# Mutating a nanobody against osmotically inducible protein C

The target was osmotically inducible protein C from Mycobacteriaceae: MTELWVERTGVRRYTGHSSRGAEVLVGSEDVDGVFTPGELLKIALAACSGMSSDAPLRTRLGDDYQTTIRVSGPPDRENEVYPLLQESMELDLSSLSEDEIKRLKIVVERAIDKVCTVGRTLKAGTEVTFEFADK

The starting nanobody, numbered sequentially rather than by an antibody scheme, was: QVQLQESGGGLVQAGGSLRLSCAGSGRLSDLDYVAWFRQAPGKEREFVSSIDWIDDSTVYRDSVKGRFTIARDNAANAVYLQMNSLKPEDTAVYYCAADDVTEGEVYWGQGTQVTVSS

Computed backbone of the complex, before any changes:
Amino acid sequence: MTELWVERTGVRRYTGHSSRGAEVLVGSEDVDGVFTPGELLKIALAACSGMSSDAPLRTRLGDDYQTTIRVSGPPDRENEVYPLLQESMELDLSSLSEDEIKRLKIVVERAIDKVCTVGRTLKAGTEVTFEFADK
Amino acid sequence: QVQLQESGGGLVQAGGSLRLSCAGSGRLSDLDYVAWFRQAPGKEREFVSSIDWIDDSTVYRDSVKGRFTIARDNAANAVYLQMNSLKPEDTAVYYCAADDVTEGEVYWGQGTQVTVSS
């Protein structure tokens, strides 16, 4: 089971860790070179969508295809939520016919709906709990 | 892990027919789609036809529409490409491919040679 934690490294600064040795720098918007928690949520969604659609894209575009997934979602500051997150996938589809492009879009959207755990978790509204641990 | 195996290639005169088979070591119905590609000497690999396992939709490259038919046989765990009215420009190695969206994997067969003589 992969373990995940964050450790405070300064005022509004944290480093996230995994038991597999991954790290990510987290902090407020005014800290250089880090992601905010909200930015990481959006990055996680976009990366999950990309990974969920990778196999059908490799099959149709080759192993070396390039993509960028843009993600946005302004906050509702009164309620402190993101009421809408939007993704836009950029692909070079010039090698495909119109029928192939139409089918690719259907397959990509279906793949993301089926296997993107981050997207499915956000849509479900997952329960979150908090407690203080003994030392 | 799925392994794919093509068969049915060979030498045929222009205007003739061949039927290619793609068989899998695992159940093909557990995959989202199966497609045929081809590669002629000195050319890039190109899409030929696909069948979507979920909704049975088929797609064909324009140059093979009306001549080629893709079909599946769940009982035989196979996908077929019926190729009619073959032309010399159909000469290529034909590959089947499948993707497993859940595992994030793409599988390719080793290919079968189709040669159409004029």

All structures and outcomes here came from computation, and no affinity was measured.

1. Y33F+D52Y+D55E gave far lower predicted affinity than the starting design, which remained the template. Binder Y33 had rested against target T59 and R60, while in CDR2, D52 had formed salt bridges with target R103 and R110, and D55 with R103. The variant could not be placed reliably. Removing a charge from between two arginines was a plausible cause, although the three mutations were not separated.

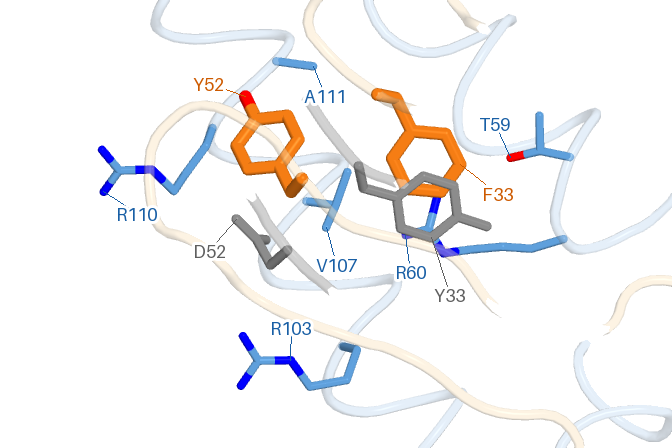
D52Y and Y33F near target T59, R60, R103 and R110, with old side chains in gray, new ones in orange and target residues in blue. Here and below, any dashes link polar atoms that lie close in one sampled model; only those that persist from model to model count as bonds in the text.

2. Predicted affinity was also far lower for Y33T+D55S+T102N. The mutations removed the ring lying on target T59 and R60 and an acid paired with target R103, whereas binder T102 had only grazed target K114 and V115. No dependable complex emerged to show which change mattered.

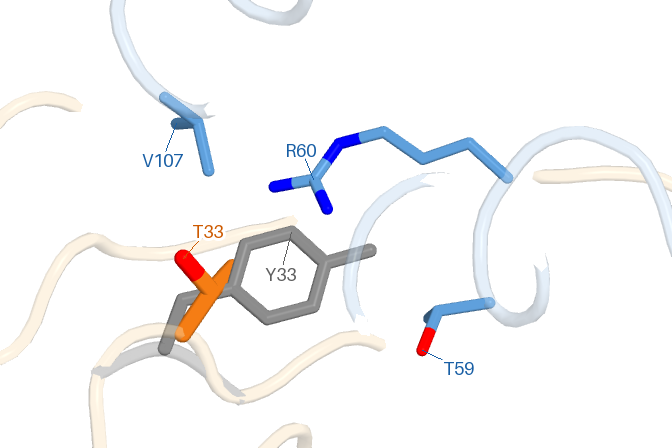
Y33T overlaid on the template's pose, beside target T59, R60 and V107.

3. D99Y+T102R+G104N raised predicted affinity and became the template. Binder D99 had hydrogen-bonded to target T59 and paired with R60; in a shifted pose, the tyrosine lay against target P56, V107 and A111. Binder position 104 exchanged a backbone hydrogen bond to target R58 for packing on V115. Elsewhere, binder D32 switched from target K114 to R110, binder Y33 moved onto target V107, and framework F47 reached target R60. Covering nonpolar helical surface may have outweighed placing binder R102 near the like charge of target K114, but no single mutation could be credited.

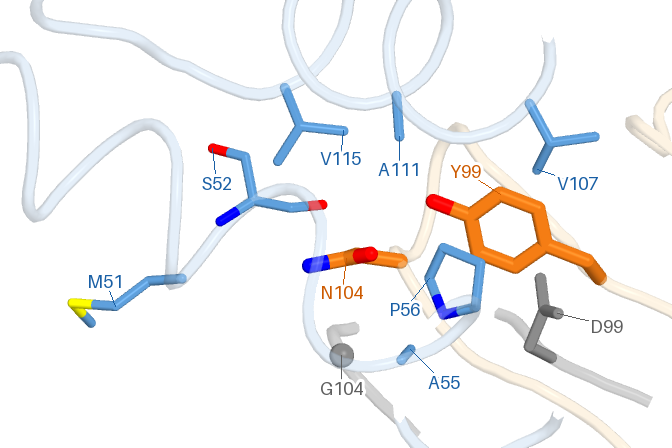
D99Y and G104N with target P56, V107, A111 and V115.

4. I54D alone lowered predicted affinity sharply. The isoleucine had packed against target R110, which the aspartate hardly reached. An arginine offers a hydrocarbon stem as well as a charged tip, and this position apparently needed nonpolar bulk more than another acid.

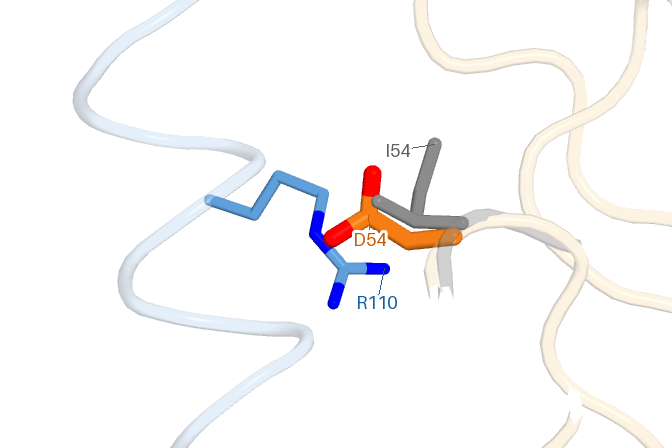
I54D beside target R110.

5. With D32H+Y33S+N104V, predicted affinity fell far below the template's. The original residues had supplied a salt bridge to target R110 and packing on target V107 and V115, respectively. The variant had no trustworthy binding mode, so the loss could not be divided among them.

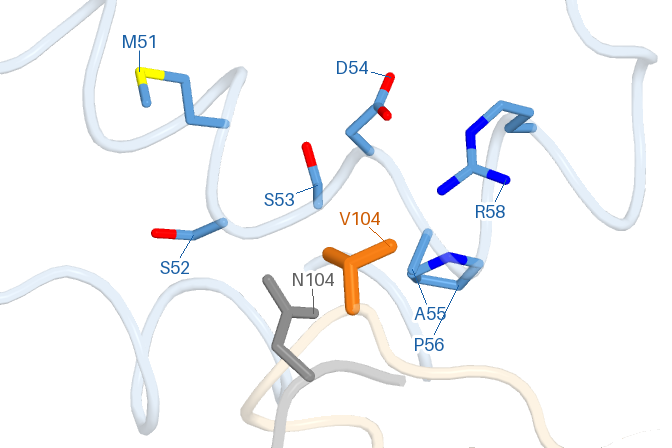
N104V overlaid on the template's pose, near target M51, S52, A55 and P56.

6. Y33G left predicted affinity much lower. Contact between the ring and target V107 was no longer possible, and the nanobody's placement became uncertain. Lost packing was one candidate explanation, but glycine also frees the backbone and may have loosened the end of CDR1.

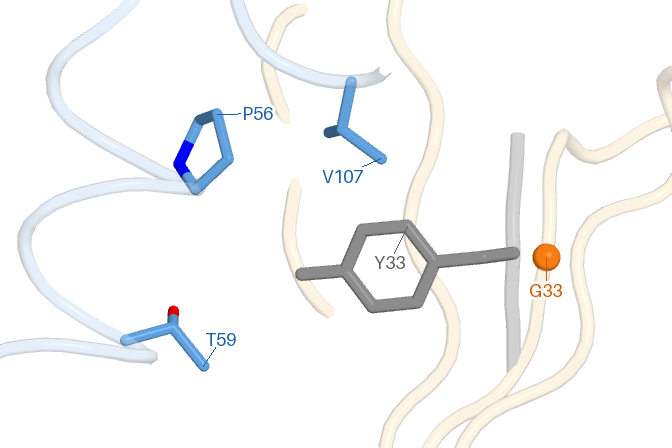
Y33G overlaid on the template's pose, with target P56, T59 and V107.

7. A large drop in predicted affinity followed D52Q. The aspartate had bridged target R103 and R110, and with glutamine no convincing complex was found. An amide can hydrogen-bond but cannot offset two positive charges, which suggested that the short acidic side chain was an anchor.

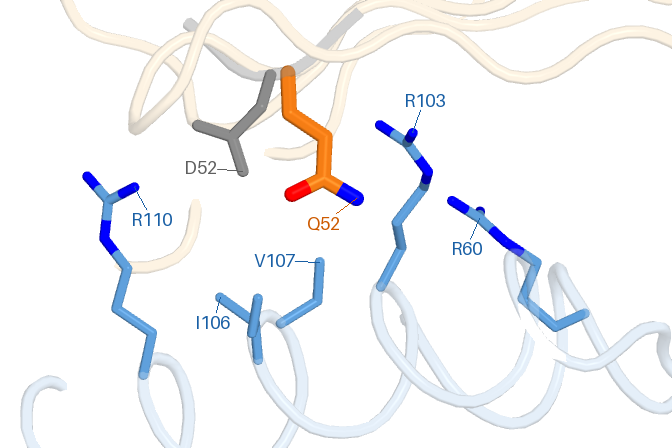
D52Q among target R60, R103, V107 and R110.

8. Y99F produced far lower predicted affinity. The tyrosine had covered target P56, V107 and A111, yet deleting just its hydroxyl left no reliable pose. Those nonpolar contacts did not explain the result, since phenylalanine should have been able to make them too.

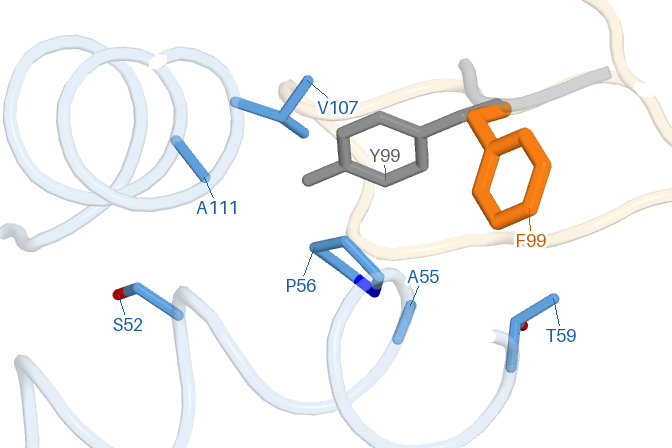
Y99F near target S52, P56, V107 and A111.

9. For D52A+I54M+N104D, predicted affinity was again much lower. Alanine removed the acid serving target R103 and R110, while the other mutations altered residues packed against target R110 and V115. The new contacts could not be defined, though by analogy with D52Q, losing that acid may have been enough.

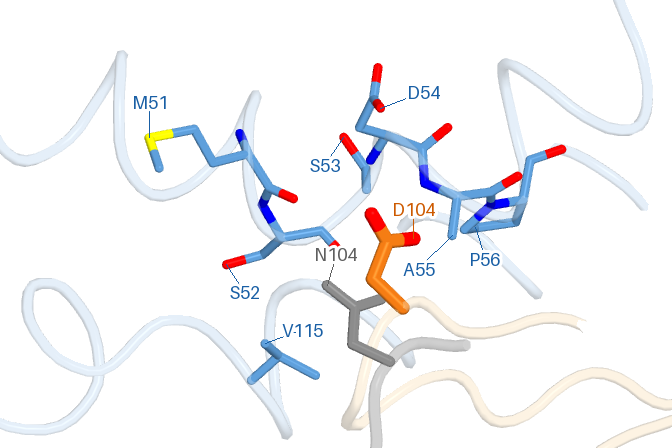
N104D overlaid on the template's pose, near target M51, S52 and V115.

10. D32Y+S50D+S57Q reduced predicted affinity greatly. Binder D50 gained salt bridges to target R60 and R103, where serine had made little contact. However, binder position 32 lost its bridge to target R110 and merely brushed K114, and binder position 57 lost its hydrogen bond to target R103. New ion pairs were not sufficient to carry this combination.

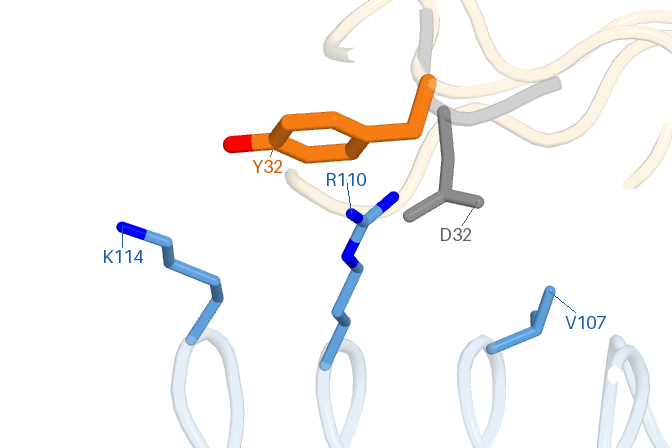
D32Y with target V107, R110 and K114.

11. Y33W+D55L+Y99G came out far lower in predicted affinity. It enlarged the side chain next to target V107, removed an acid paired with target R103, and deleted the ring covering target P56, V107 and A111. Any of these could have hurt, and the modelled complex was too uncertain to distinguish them.

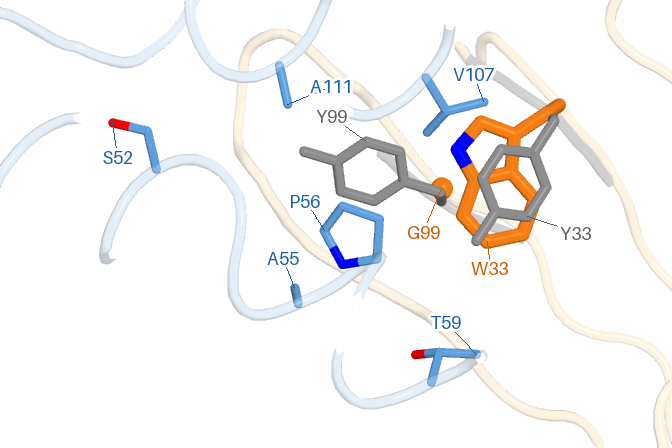
Y33W and Y99G overlaid on the template's pose, with target P56, T59, V107 and A111.

12. Predicted affinity dropped steeply with S57Y+V59E+N104H. The template residues had hydrogen-bonded to target R103, lain against target E100 and R103, and touched target V115, respectively. A glutamate at binder position 59 might have been repelled by target D99 and E100, but without a credible pose this remained conjecture.

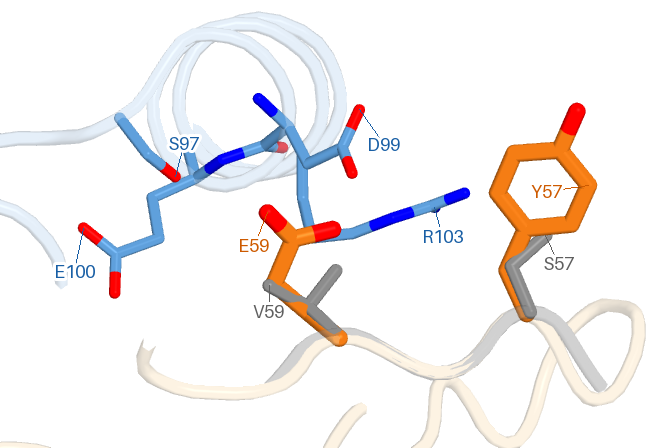
V59E and S57Y overlaid on the template's pose, beside target D99, E100 and R103.

13. W53M+S57G+D100S had higher predicted affinity and was carried forward as the template. Binder positions 53 and 100 made no persistent target contact before or after, and G57 gave up the serine's hydrogen bond to target R103. The contacts therefore did not account for the gain, which may have come from altered loop conformations. That hydrogen bond was dispensable, at least in this combination.

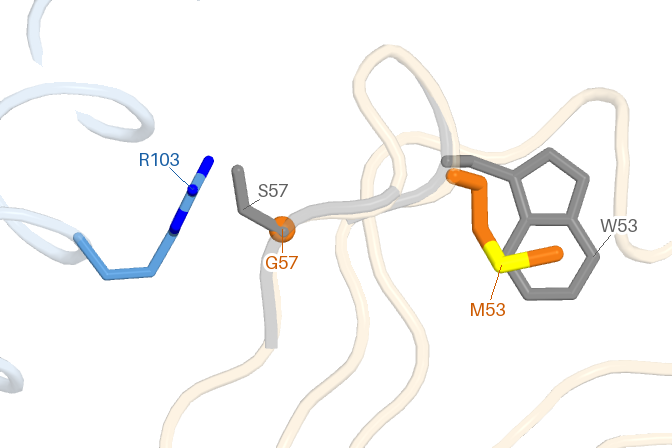
S57G and W53M with target R103.

14. D32W+Y33V+V101Y lowered predicted affinity relative to the new template. Binder Y101 spread across target V107, R110, A111 and K114, where valine had packed only against K114, and binder D55 gained a bridge to target R110. Against that, binder W32 lost the aspartate's bridge to R110, V33 scarcely reached target V107, and binder Y99 and N104 left target A111 and V115. The added ring may have displaced its neighbors from surface they already covered.

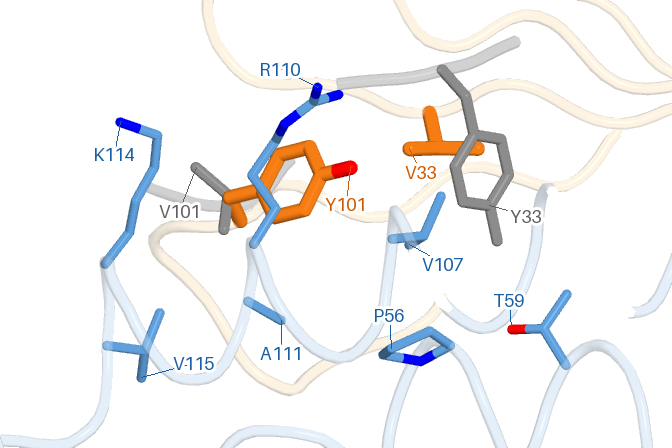
V101Y and Y33V facing target V107, R110, A111 and K114.

15. Y99W made predicted affinity far lower. Tryptophan kept target P56 and A111 and exchanged V107 for A55. Although binder V101 gained target V115, binder D32, N104 and V106 lost their contacts with target R110, V115 and T59, respectively. The larger ring seemed to disturb its surroundings; together with Y99F, this suggested that both the size and the hydroxyl of tyrosine mattered.

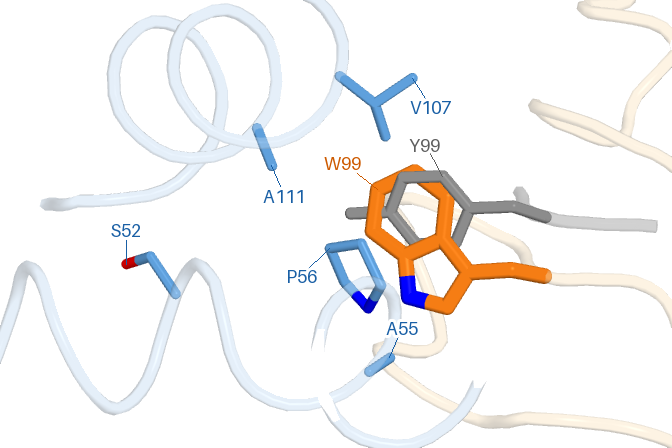
Y99W with target A55, P56, V107 and A111.

16. Y33A increased predicted affinity and became the template. Alanine made no lasting target contact, but binder Y99 moved from target V107 onto A55 and T59, and binder D55 gained a bridge to target R110 as binder D32 lost its own. Removing the ring may have let these neighbors settle more favorably. Unlike glycine, alanine would make room while still restraining the backbone, though Y33G had been tested on an earlier template.

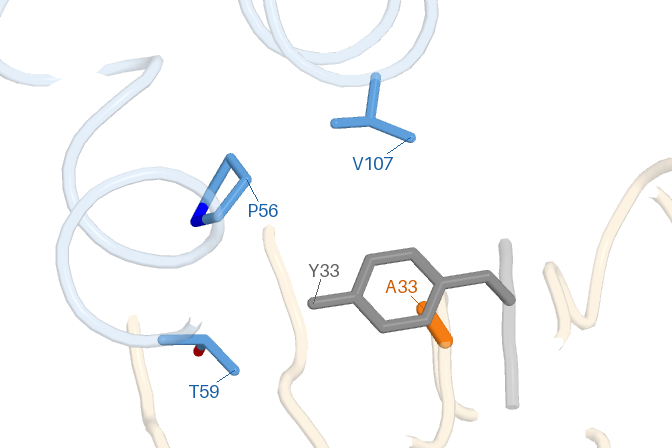
Y33A near target P56, T59 and V107.

The best design overall carried Y33A+W53M+S57G+D99Y+D100S+T102R+G104N, and its modelled interface was confident, with far higher predicted affinity than the start: QVQLQESGGGLVQAGGSLRLSCAGSGRLSDLDAVAWFRQAPGKEREFVSSIDMIDDGTVYRDSVKGRFTIARDNAANAVYLQMNSLKPEDTAVYYCAAYSVRENEVYWGQGTQVTVSS

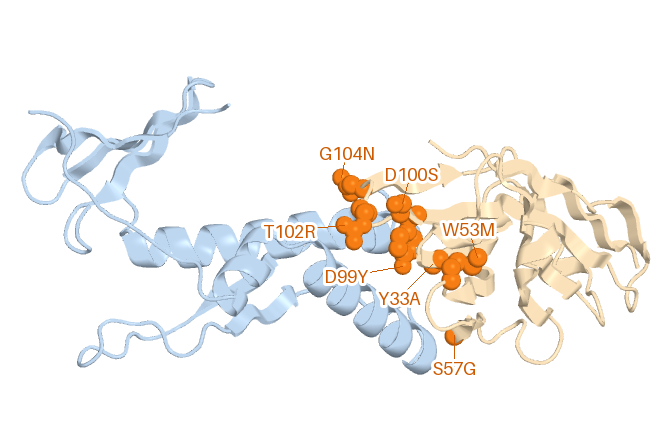
The final complex, with the target in pale blue, the binder in pale orange and side chains that differ from the start as orange spheres.

Against this largely helical site, the predictions favored a binder with acids facing the basic residues and closely fitted packing beside them. Binder D52 and D55 paired with target R103 and R110, while I54 supplied nonpolar bulk against R110; single mutations supported the roles of D52 and I54. Binder D32 with target K114, and binder K65 with target D99, completed the salt bridges.

In CDR3, the predictions favored tyrosine at position 99, against target A55, P56 and T59. Compact hydrophobic residues accompanied it, with binder V101 on target P56, A111 and V115, and binder V106 on target A55, R58 and T59. Framework F37, F47 and V59 extended the packing over target T59, R60, E100 and R103, and binder position 33 did best as alanine.

The changes to avoid in the binder, according to the predictions, were neutralizing D52, making position 54 acidic, putting glycine at 33, and replacing Y99 even with phenylalanine or tryptophan. Variants that added an acid at 50 or a ring at 101 also fared worse, though both carried other mutations, including the loss of D32.